Researcher: The target is an Immunity protein 35 domain-containing protein from Nocardia: MWSEAADLELLMDRLAAAGVAMLLRVDVERFDAGRPHWTVLLSGPALYPDNTIRVDAHGLGTGITRGLQRLREHDGDWEWLDDWV

The starting antibody Fv, with heavy (HC) and light (LC) chains each numbered sequentially, is: VH: EVQLQESGPSLVKPSQTLSLTCSVTGDSIEFEFWSWIRKFPGNKLEYMGYINDTGSANYHPSLKSRISITRDTSKNQYYLQLNSVTTEDTATYYCASDNLDVWGAGTTVTVSS VL: DIVLTQSPATLSVTPGDSVSLSCRASQSVNEDLHWYQQKSHESPRLLIKYASERESGIPSRFSGSGSGTDFTLSINSVETEDFGMYFCQQSIKNPRTFGGGTKLEIK

Co-folded model of the target and the binder:
Amino acid sequence: MWSEAADLELLMDRLAAAGVAMLLRVDVERFDAGRPHWTVLLSGPALYPDNTIRVDAHGLGTGITRGLQRLREHDGDWEWLDDWV
Amino acid sequence: EVQLQESGPSLVKPSQTLSLTCSVTGDSIEFEFWSWIRKFPGNKLEYMGYINDTGSANYHPSLKSRISITRDTSKNQYYLQLNSVTTEDTATYYCASDNLDVWGAGTTVTVSS
Amino acid sequence: DIVLTQSPATLSVTPGDSVSLSCRASQSVNEDLHWYQQKSHESPRLLIKYASERESGIPSRFSGSGSGTDFTLSINSVETEDFGMYFCQQSIKNPRTFGGGTKLEIK
């Protein structure tokens, strides 16, 4: 059976093929403070160092969606992201 | 608790470089994004740019030829330089966290002969 | 650049009135639209993030709604401490931009 982890792997592989690295992190200090503790960081060659995307959210799925929505508006062929949001 | 404080001159002559420092306490600047914003007379806000977690900066296109945002993680500070200022650069300058949830107190800079 | 147009420019009300402030984007910003308050002699304060998420410590009389291009900040029963400037701001696309502001003032 495929799982949500396998769907995330497919997304991250496709992002990597498009030159985007995705890093997902739980921030313990933010968690302990009740702040948005899921960090989604998009970087890599397609974003050129000065267009890195960071989103902090209370849920991983929300964070990924918000990060991809910002990526969708960058220069490049990002229309395929509509299948993932 | 994260706190930000701007410092620098309150008066700068036209054609000179405006240099401001933001000192950050209560968190390390190394793994976060940090912003500069200014408010003109007449209550207009402009997002000037940000510095990311690798030290690269993104700038408002109208400022790109004369702005620089840099950082020093060992001092937990980040900086604004604005070259070739004119009287139209007179504003209150704010440093702020990336998501603009924490702001410095602001520093008013007047550009005048 | 994404232009955010706020209306009205000035809103004169009596404490206890309920009001709505408008922000319209020149293109879709999804929900990546945020609201700030700035009182005289203070720094801006984040009120609402992502169109409708109230920031911690913000009174429940503040609420936000909208998606895409049309957004509203609502203040239910304005209190005397609410008078000041209100700004919207988008982060969907660089450069990040602010609206021109709405001044909320006592009638």
């Amino acid at each position: 059976m495929w799982s949500e982890a396998a769907d995330l792997e497919l997304l991250m592989d496709r992002l990597a093929a498009a030159g985007v690295a995705m890093l997902l992190r739980v921030d313990v200090e933010r968690f302990d403070a009740g702040r948005p503790h899921w960090t989604v960081l998009l970087s890599g060659p397609a974003l050129y160092p000065d267009n890195t995307i960071r989103v902090d959210a209370h849920g991983l799925g929300t964070g990924i969606t918000r990060g991809l929505q910002r990526l969708r508006e960058h220069d490049g062929d990002w229309e395929w992201l509509d299948d993932w949001v | 608790e994260v706190q930000l404080q701007e410092s620098g001159p309150s008066l700068v002559k036209p054609s000179q470089t405006l240099s401001l420092t933001c000192s950050v306490t209560g968190d390390s600047i190394e793994f976060e994004f940090w912003s500069w914003i200014r408010k003109f007379p007449g209550n207009k806000l402009e997002y000037m740019g940000y510095i990311n977690d690798t030290g690269s900066a993104n700038y408002h296109p109208s400022l790109k030829s004369r702005i620089s945002i840099t950082r020093d993680t060992s001092k937990n500070q980040y900086y604004l330089q604005l070259n070739s200022v004119t009287t139209e650069d007179t504003a209150t300058y704010y440093c702020a966290s990336d998501n603009l949830d924490v702001w410095g107190a602001g520093t008013t800079v007047t550009v005048s002969s | 650049d994404i232009v955010l147009t706020q209306s009205p420019a000035t809103l004169s009300v009596t404490p206890g009135d309920s009001v709505s402030l408008s922000c319209r984007a020149s293109q879709s910003v999804n929900e990546d639209l945020h609201w700030y308050q700035q009182k005289s002699h203070e720094s801006p304060r984040l009120l609402i993030k992502y169109a409708s998420e109230r920031e911690s410590g913000i009174p429940s009389r503040f609420s936000g709604s909208g998606s895409g291009t049309d957004f509203t900040l609502s203040i239910n029963s304005v209190e005397t401490e609410d008078f000041g400037m209100y700004f919207c701001q988008q982060s969907i696309k660089n450069p990040r931009t602010f609206g021109g502001g709405t001044k909320l003032e006592i009638k």

Modeller: Every structure and every effect on binding here is predicted, and none is measured.

Researcher: Does combining HC tyrosine 50 to arginine, HC aspartate 53 to glycine, LC tyrosine 50 to phenylalanine and LC isoleucine 92 to phenylalanine weaken the interaction?

Modeller: Yes, the predicted interaction is far weaker, so the starting design remains the incumbent. In that design, LC Tyr50 rests against target Arg66 and hydrogen-bonds to Arg70, while LC Ile92 lies against target Gln69, Arg70 and Glu73. Phenylalanine lacks tyrosine's hydrogen-bonding hydroxyl, but the variant has no reliable placement and no edit can be singled out.

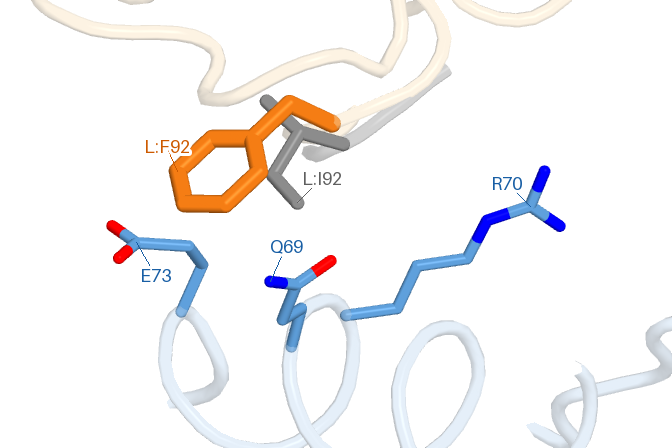
LC isoleucine 92 to phenylalanine, overlaid on the earlier pose, with the old side chain gray, the new one orange and target Gln69, Arg70 and Glu73 blue. Dashes in these pictures mark polar contacts in a single prediction; the text counts only contacts that most of the models share.

Researcher: Is LC serine 91 to histidine worth synthesizing for tighter binding?

Modeller: Likely yes: predicted binding improves, and it becomes the incumbent. In CDR-L3, Ser91 holds target Arg70 only through a backbone hydrogen bond. Histidine keeps that, adds another hydrogen bond and lies against the arginine. This fuller grip probably outweighs the loss of HC contacts with target Leu41 and Pro49.

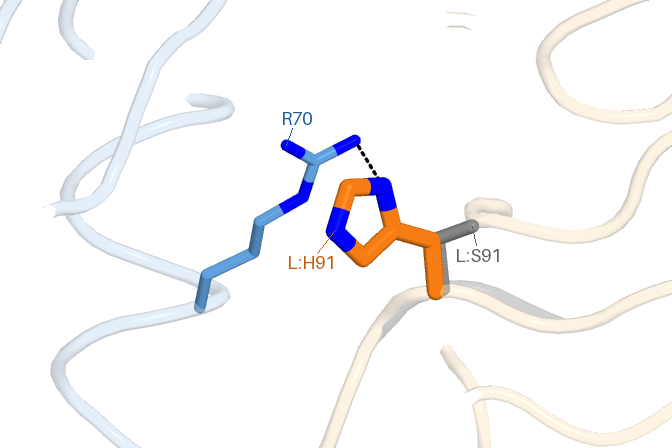
LC serine 91 to histidine, beside target Arg70.

Researcher: Is binding diminished with LC lysine 93 to asparagine?

Modeller: Yes, predicted binding is diminished, and the edit is dropped. Both residues only graze target Glu73, so the contacts don't explain it. Losing a positive charge near that glutamate may matter.

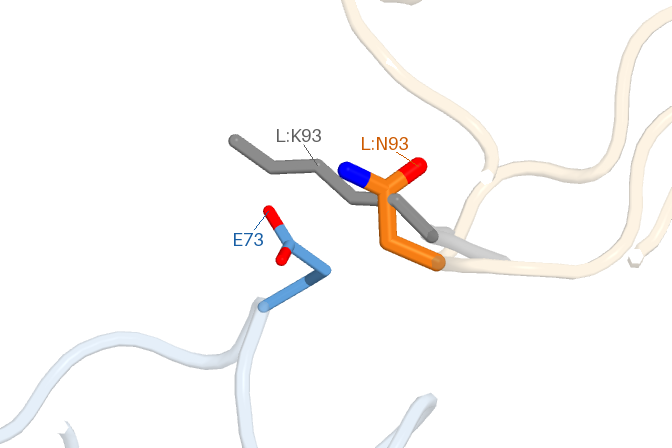
LC lysine 93 to asparagine, beside target Glu73.

Researcher: Would one anticipate LC tyrosine 50 to glutamate binding less well than the incumbent?

Modeller: Yes, far weaker binding is anticipated, so tyrosine stays. An acid might seem suited to target Arg66 and Arg70, yet the model cannot settle on a complex. This CDR-L2 position apparently needs what tyrosine offers, a broad ring against one arginine and a hydrogen bond to the other.

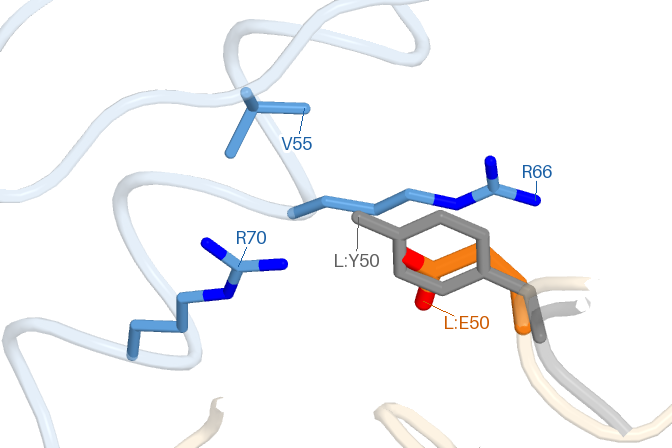
LC tyrosine 50 to glutamate, with target Val55, Arg66 and Arg70.

Researcher: Would LC histidine 91 to threonine make a stronger or weaker binder?

Modeller: Weaker, by prediction, so histidine stays. Threonine keeps just the backbone bond to target Arg70, as serine does, and LC Arg96 again sits near that like charge. Both small residues trail histidine, suggesting that its ring matters.

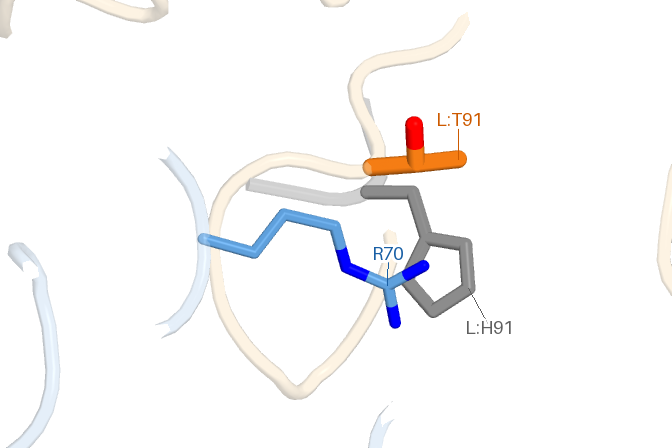
LC histidine 91 to threonine, beside target Arg70.

Researcher: Do HC aspartate 27 to valine, HC asparagine 58 to aspartate, LC glutamate 53 to leucine and LC histidine 91 to leucine together weaken the interaction?

Modeller: Yes, greatly in the prediction, and the set is discarded. No dependable pose emerges. Leucines can reproduce neither LC Glu53's salt bridge to target Arg66 nor LC His91's side-chain bonding to target Arg70, though the HC edits may also contribute.

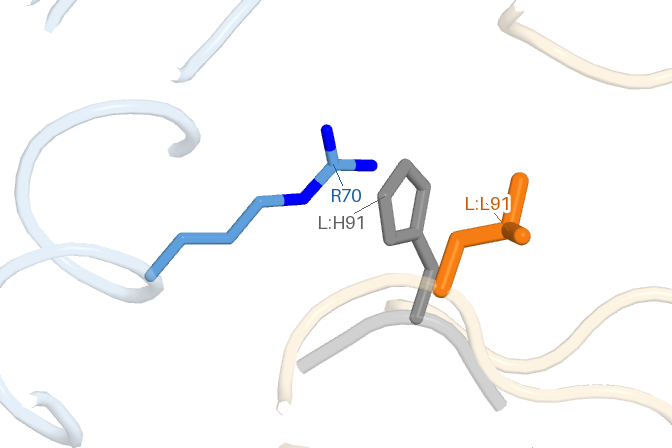
LC histidine 91 to leucine, overlaid on the earlier pose beside target Arg70.

Researcher: Is LC asparagine 30 to threonine worth making?

Modeller: Probably not; predicted binding looks unchanged, and the incumbent stands. Either residue merely brushes target Gln69, so little seems to depend on this CDR-L1 contact.

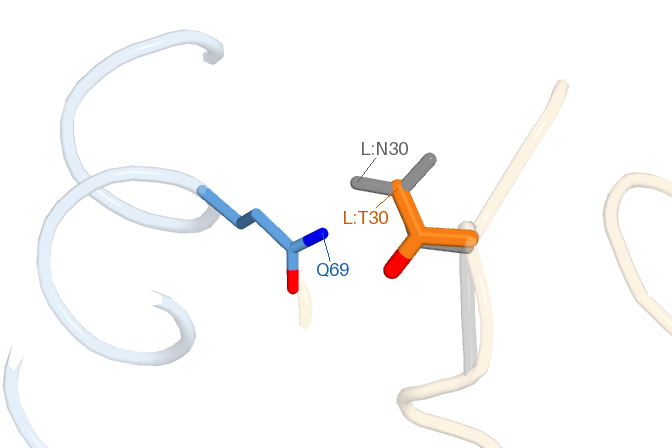
LC asparagine 30 to threonine, beside target Gln69.

Researcher: Is binding diminished with the HC edits phenylalanine 33 to glutamine, alanine 57 to arginine, asparagine 58 to histidine and aspartate 98 to serine?

Modeller: Yes, the model has it diminished, and none is kept. HC Phe33 covers target Leu41, Thr52 and Arg54 on the strands and adjoining loop, whereas glutamine reaches only Arg54. HC position 58 also loses its hydrogen bond to target Asn51. Gains, including a bond from HC Ser98 to target Asp56, apparently don't compensate, but the edits aren't separated.

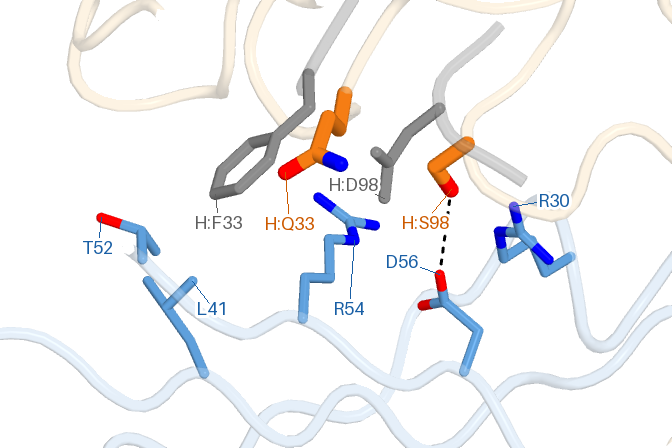
HC phenylalanine 33 to glutamine and aspartate 98 to serine, with target Arg30, Leu41, Thr52, Arg54 and Asp56.

Researcher: Would you expect weaker binding from HC aspartate 53 to glutamine, HC asparagine 58 to glutamate, LC tyrosine 50 to methionine and LC asparagine 94 to serine?

Modeller: Yes, much weaker binding is expected, so the incumbent holds. The variant cannot be placed with confidence. Removing LC Tyr50 is one suspect, and putting an acid at HC 58, near target Asp50, is another.

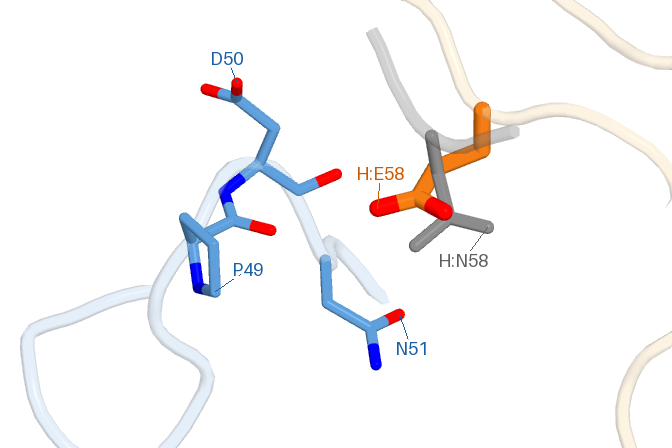
HC asparagine 58 to glutamate, with target Pro49, Asp50 and Asn51.

Researcher: Is HC phenylalanine 31 to leucine stronger or weaker?

Modeller: Neither; predicted binding is comparable, and phenylalanine stays. This CDR-H1 residue bonds to target Arg54 through its backbone, which probably explains the tolerance. Leucine keeps that bond and adds a backbone bond to target Arg25, without evident benefit.

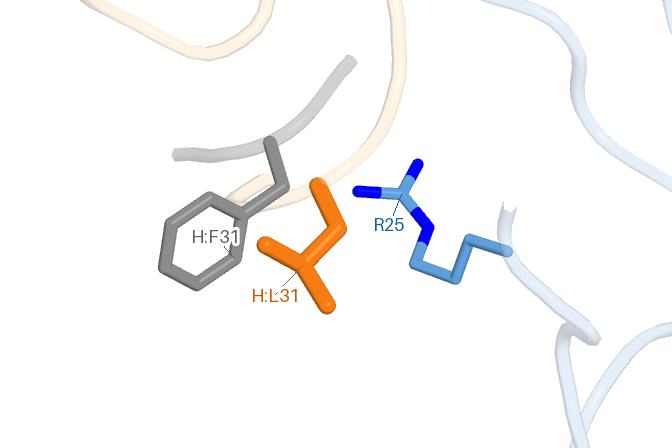
HC phenylalanine 31 to leucine, beside target Arg25.

Researcher: Does HC asparagine 99 to aspartate weaken the interaction?

Modeller: No, the modelled interaction tightens, making this the incumbent. In CDR-H3, Asn99 hardly reaches target Arg30. Aspartate sits near target Asp56, a like charge, while HC Ala57 gains a backbone bond to target Asn51. These contacts don't clearly explain the gain, though attraction to Arg30 is plausible.

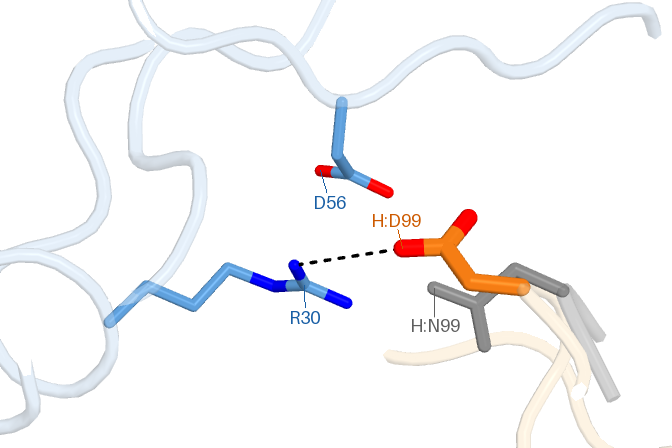
HC asparagine 99 to aspartate, with target Arg30 and Asp56.

Researcher: Is a design with HC phenylalanine 33 to leucine, HC tyrosine 50 to methionine, HC asparagine 58 to glycine and LC tyrosine 50 to leucine worth synthesizing?

Modeller: No, it is predicted to bind far worse and is set aside. No credible complex appears. It removes three rings that contact the target, plus HC Asn58's hydrogen bond, now to target Asp50, so the cause cannot be assigned.

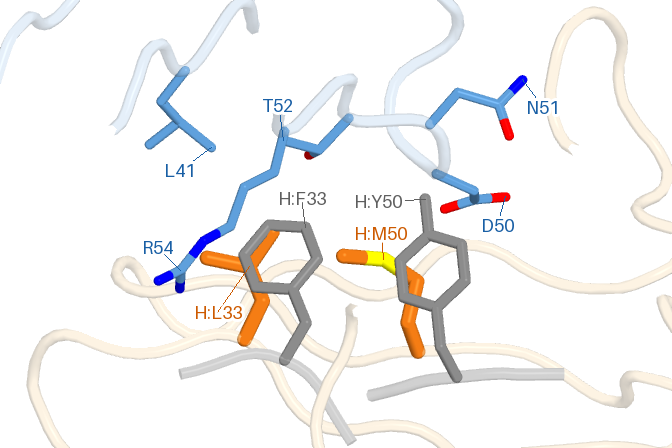
HC phenylalanine 33 to leucine and tyrosine 50 to methionine, with target Leu41, Asp50, Asn51, Thr52 and Arg54.

Researcher: Is binding diminished with HC tyrosine 50 to alanine?

Modeller: No, predicted binding is about the same, and the incumbent is retained. This CDR-H2 tyrosine hydrogen-bonds to target Asn51 and the backbone of Thr52, while alanine makes no lasting contact. HC Asn58 settles against target Asp50, perhaps compensating. Even a well-connected residue can be dispensable.

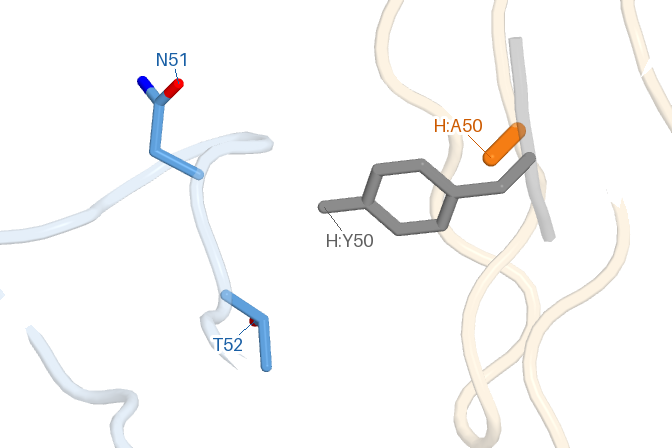
HC tyrosine 50 to alanine, with target Asn51 and Thr52.

Researcher: Would one anticipate weaker binding from LC isoleucine 92 to leucine?

Modeller: No, comparable binding is anticipated, so the incumbent is unchanged. Both isomers lie against Gln69, Arg70 and Glu73 on the target's helix, suggesting that either branching pattern fits.

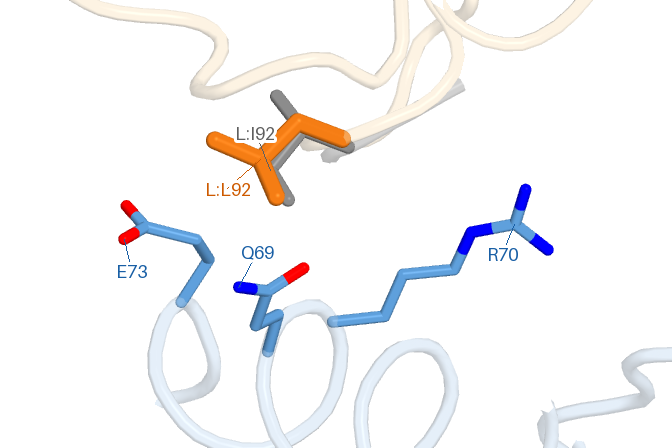
LC isoleucine 92 to leucine, with target Gln69, Arg70 and Glu73.

Researcher: Would you call HC glutamate 32 to lysine stronger or weaker?

Modeller: Weaker, as modelled, so glutamate stays. It forms salt bridges with target Arg30 and Arg54, despite lying near target Asp27 and Asp56. Lysine pairs with target Asp27 and Glu29 instead, and rests against Arg54. In this patch of mixed charge, the arginines appear to be the more valuable partners.

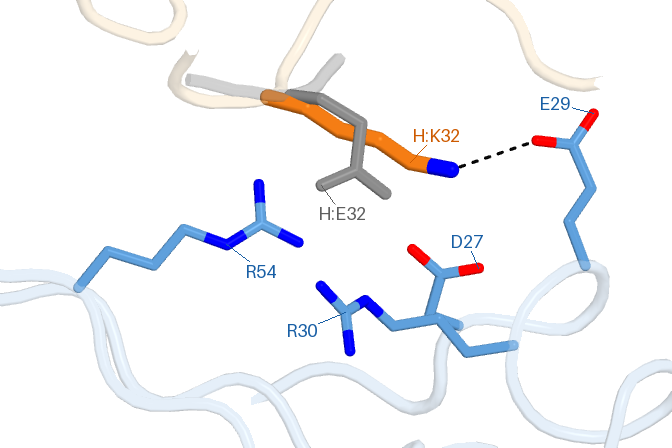
HC glutamate 32 to lysine, with target Asp27, Glu29, Arg30 and Arg54.

Researcher: Do the HC edits glutamate 32 to glutamine, asparagine 52 to phenylalanine, alanine 57 to glutamine and aspartate 98 to glutamine weaken the interaction?

Modeller: Yes, the computed interaction is far weaker, and none carries forward. Neutral HC Gln32 loses both salt bridges, and HC Phe52 trades a hydrogen bond to target Thr52 for contact with Leu41. HC position 57 loses its backbone bond to target Asn51, while HC Gln98 leans on target Arg54. The lost bridges echo the lysine result, but any of these edits could contribute.

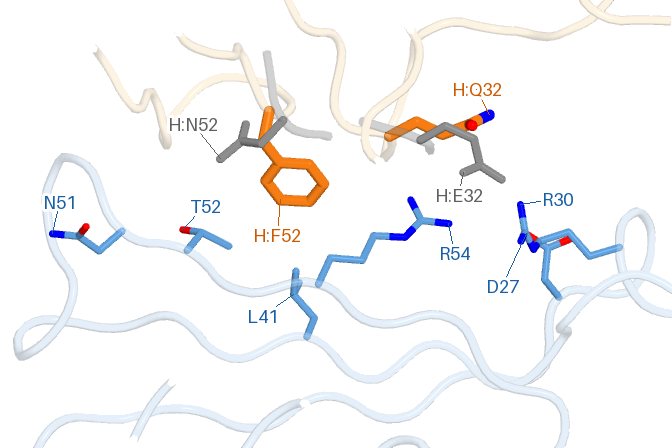
HC glutamate 32 to glutamine and asparagine 52 to phenylalanine, with target Asp27, Arg30, Leu41, Asn51, Thr52 and Arg54.

Researcher: Is it worth making HC aspartate 27 to tryptophan, HC tyrosine 50 to alanine, HC valine 102 to isoleucine and LC isoleucine 92 to leucine together?

Modeller: Likely yes; predicted binding improves, and all four enter the incumbent. HC Asp27 sits near a like charge, target Glu29, whereas tryptophan spreads across target Glu29, Arg30, Ala33 and Arg35. HC Ile102 just grazes Arg35, and the other two edits are roughly neutral alone. Tryptophan's added surface and the relieved repulsion are plausible causes, but no design isolates that edit.

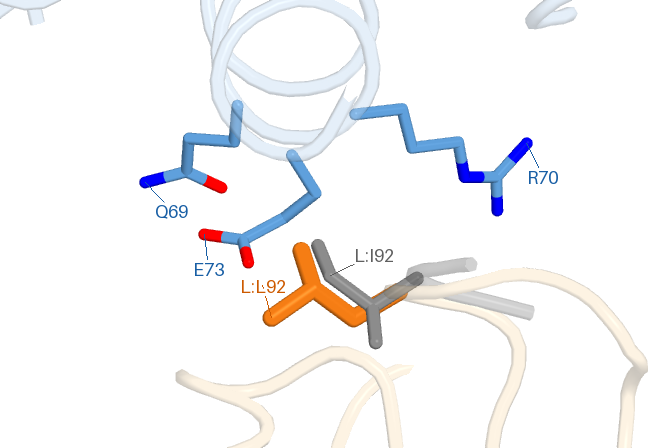
LC isoleucine 92 to leucine, with target Gln69, Arg70 and Glu73.

Researcher: Is binding diminished with HC aspartate 53 to tyrosine, LC aspartate 32 to threonine, LC tyrosine 50 to leucine and LC asparagine 94 to aspartate?

Modeller: Yes, severely in the prediction, and the incumbent stands. The model finds no trustworthy arrangement. Target Arg70 loses two partners, the salt-bridging LC Asp32 and the hydrogen-bonding LC Tyr50, which may be the cause, although the other edits aren't excluded.

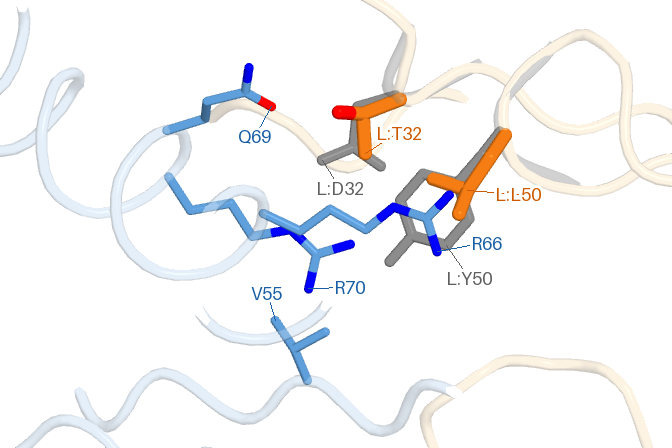
LC tyrosine 50 to leucine and aspartate 32 to threonine, overlaid on the earlier pose with target Val55, Arg66, Gln69 and Arg70.

Researcher: Which design is best overall?

Modeller: The one carrying HC Trp27, Ala50, Asp99 and Ile102 with LC His91 and Leu92. It has a confidently modelled interface and is predicted to bind far better than the start: VH: EVQLQESGPSLVKPSQTLSLTCSVTGWSIEFEFWSWIRKFPGNKLEYMGAINDTGSANYHPSLKSRISITRDTSKNQYYLQLNSVTTEDTATYYCASDDLDIWGAGTTVTVSS VL: DIVLTQSPATLSVTPGDSVSLSCRASQSVNEDLHWYQQKSHESPRLLIKYASERESGIPSRFSGSGSGTDFTLSINSVETEDFGMYFCQQHLKNPRTFGGGTKLEIK

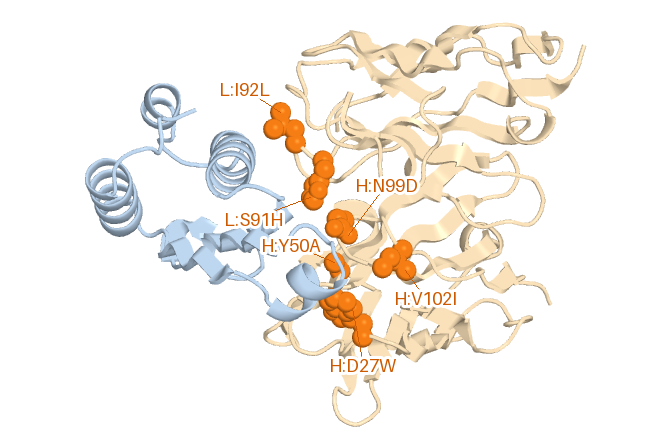
The final complex, with the target pale blue, the binder pale orange and side chains that differ from the start as orange spheres.

Researcher: What does this target want from a binder?

Modeller: The predictions favor surrounding its arginines with acids and rings. Target Arg66 and Arg70 are held by LC Tyr50, His91, Asp32 and Glu53, with leucine or isoleucine alongside at LC 92. Target Arg30, Arg35 and Arg54 pair with HC Glu32, Asp99 and Asp101, with Asp99 bridging to Arg30 in the final model. HC Phe33 and Trp27 supply broad aromatic contact, though neither is tested alone. HC 31, HC 50 and LC 30 tolerate their single edits.

The predictions argue against replacing LC Tyr50, shrinking LC His91, reversing the charge at HC 32, or giving up LC Lys93 for asparagine.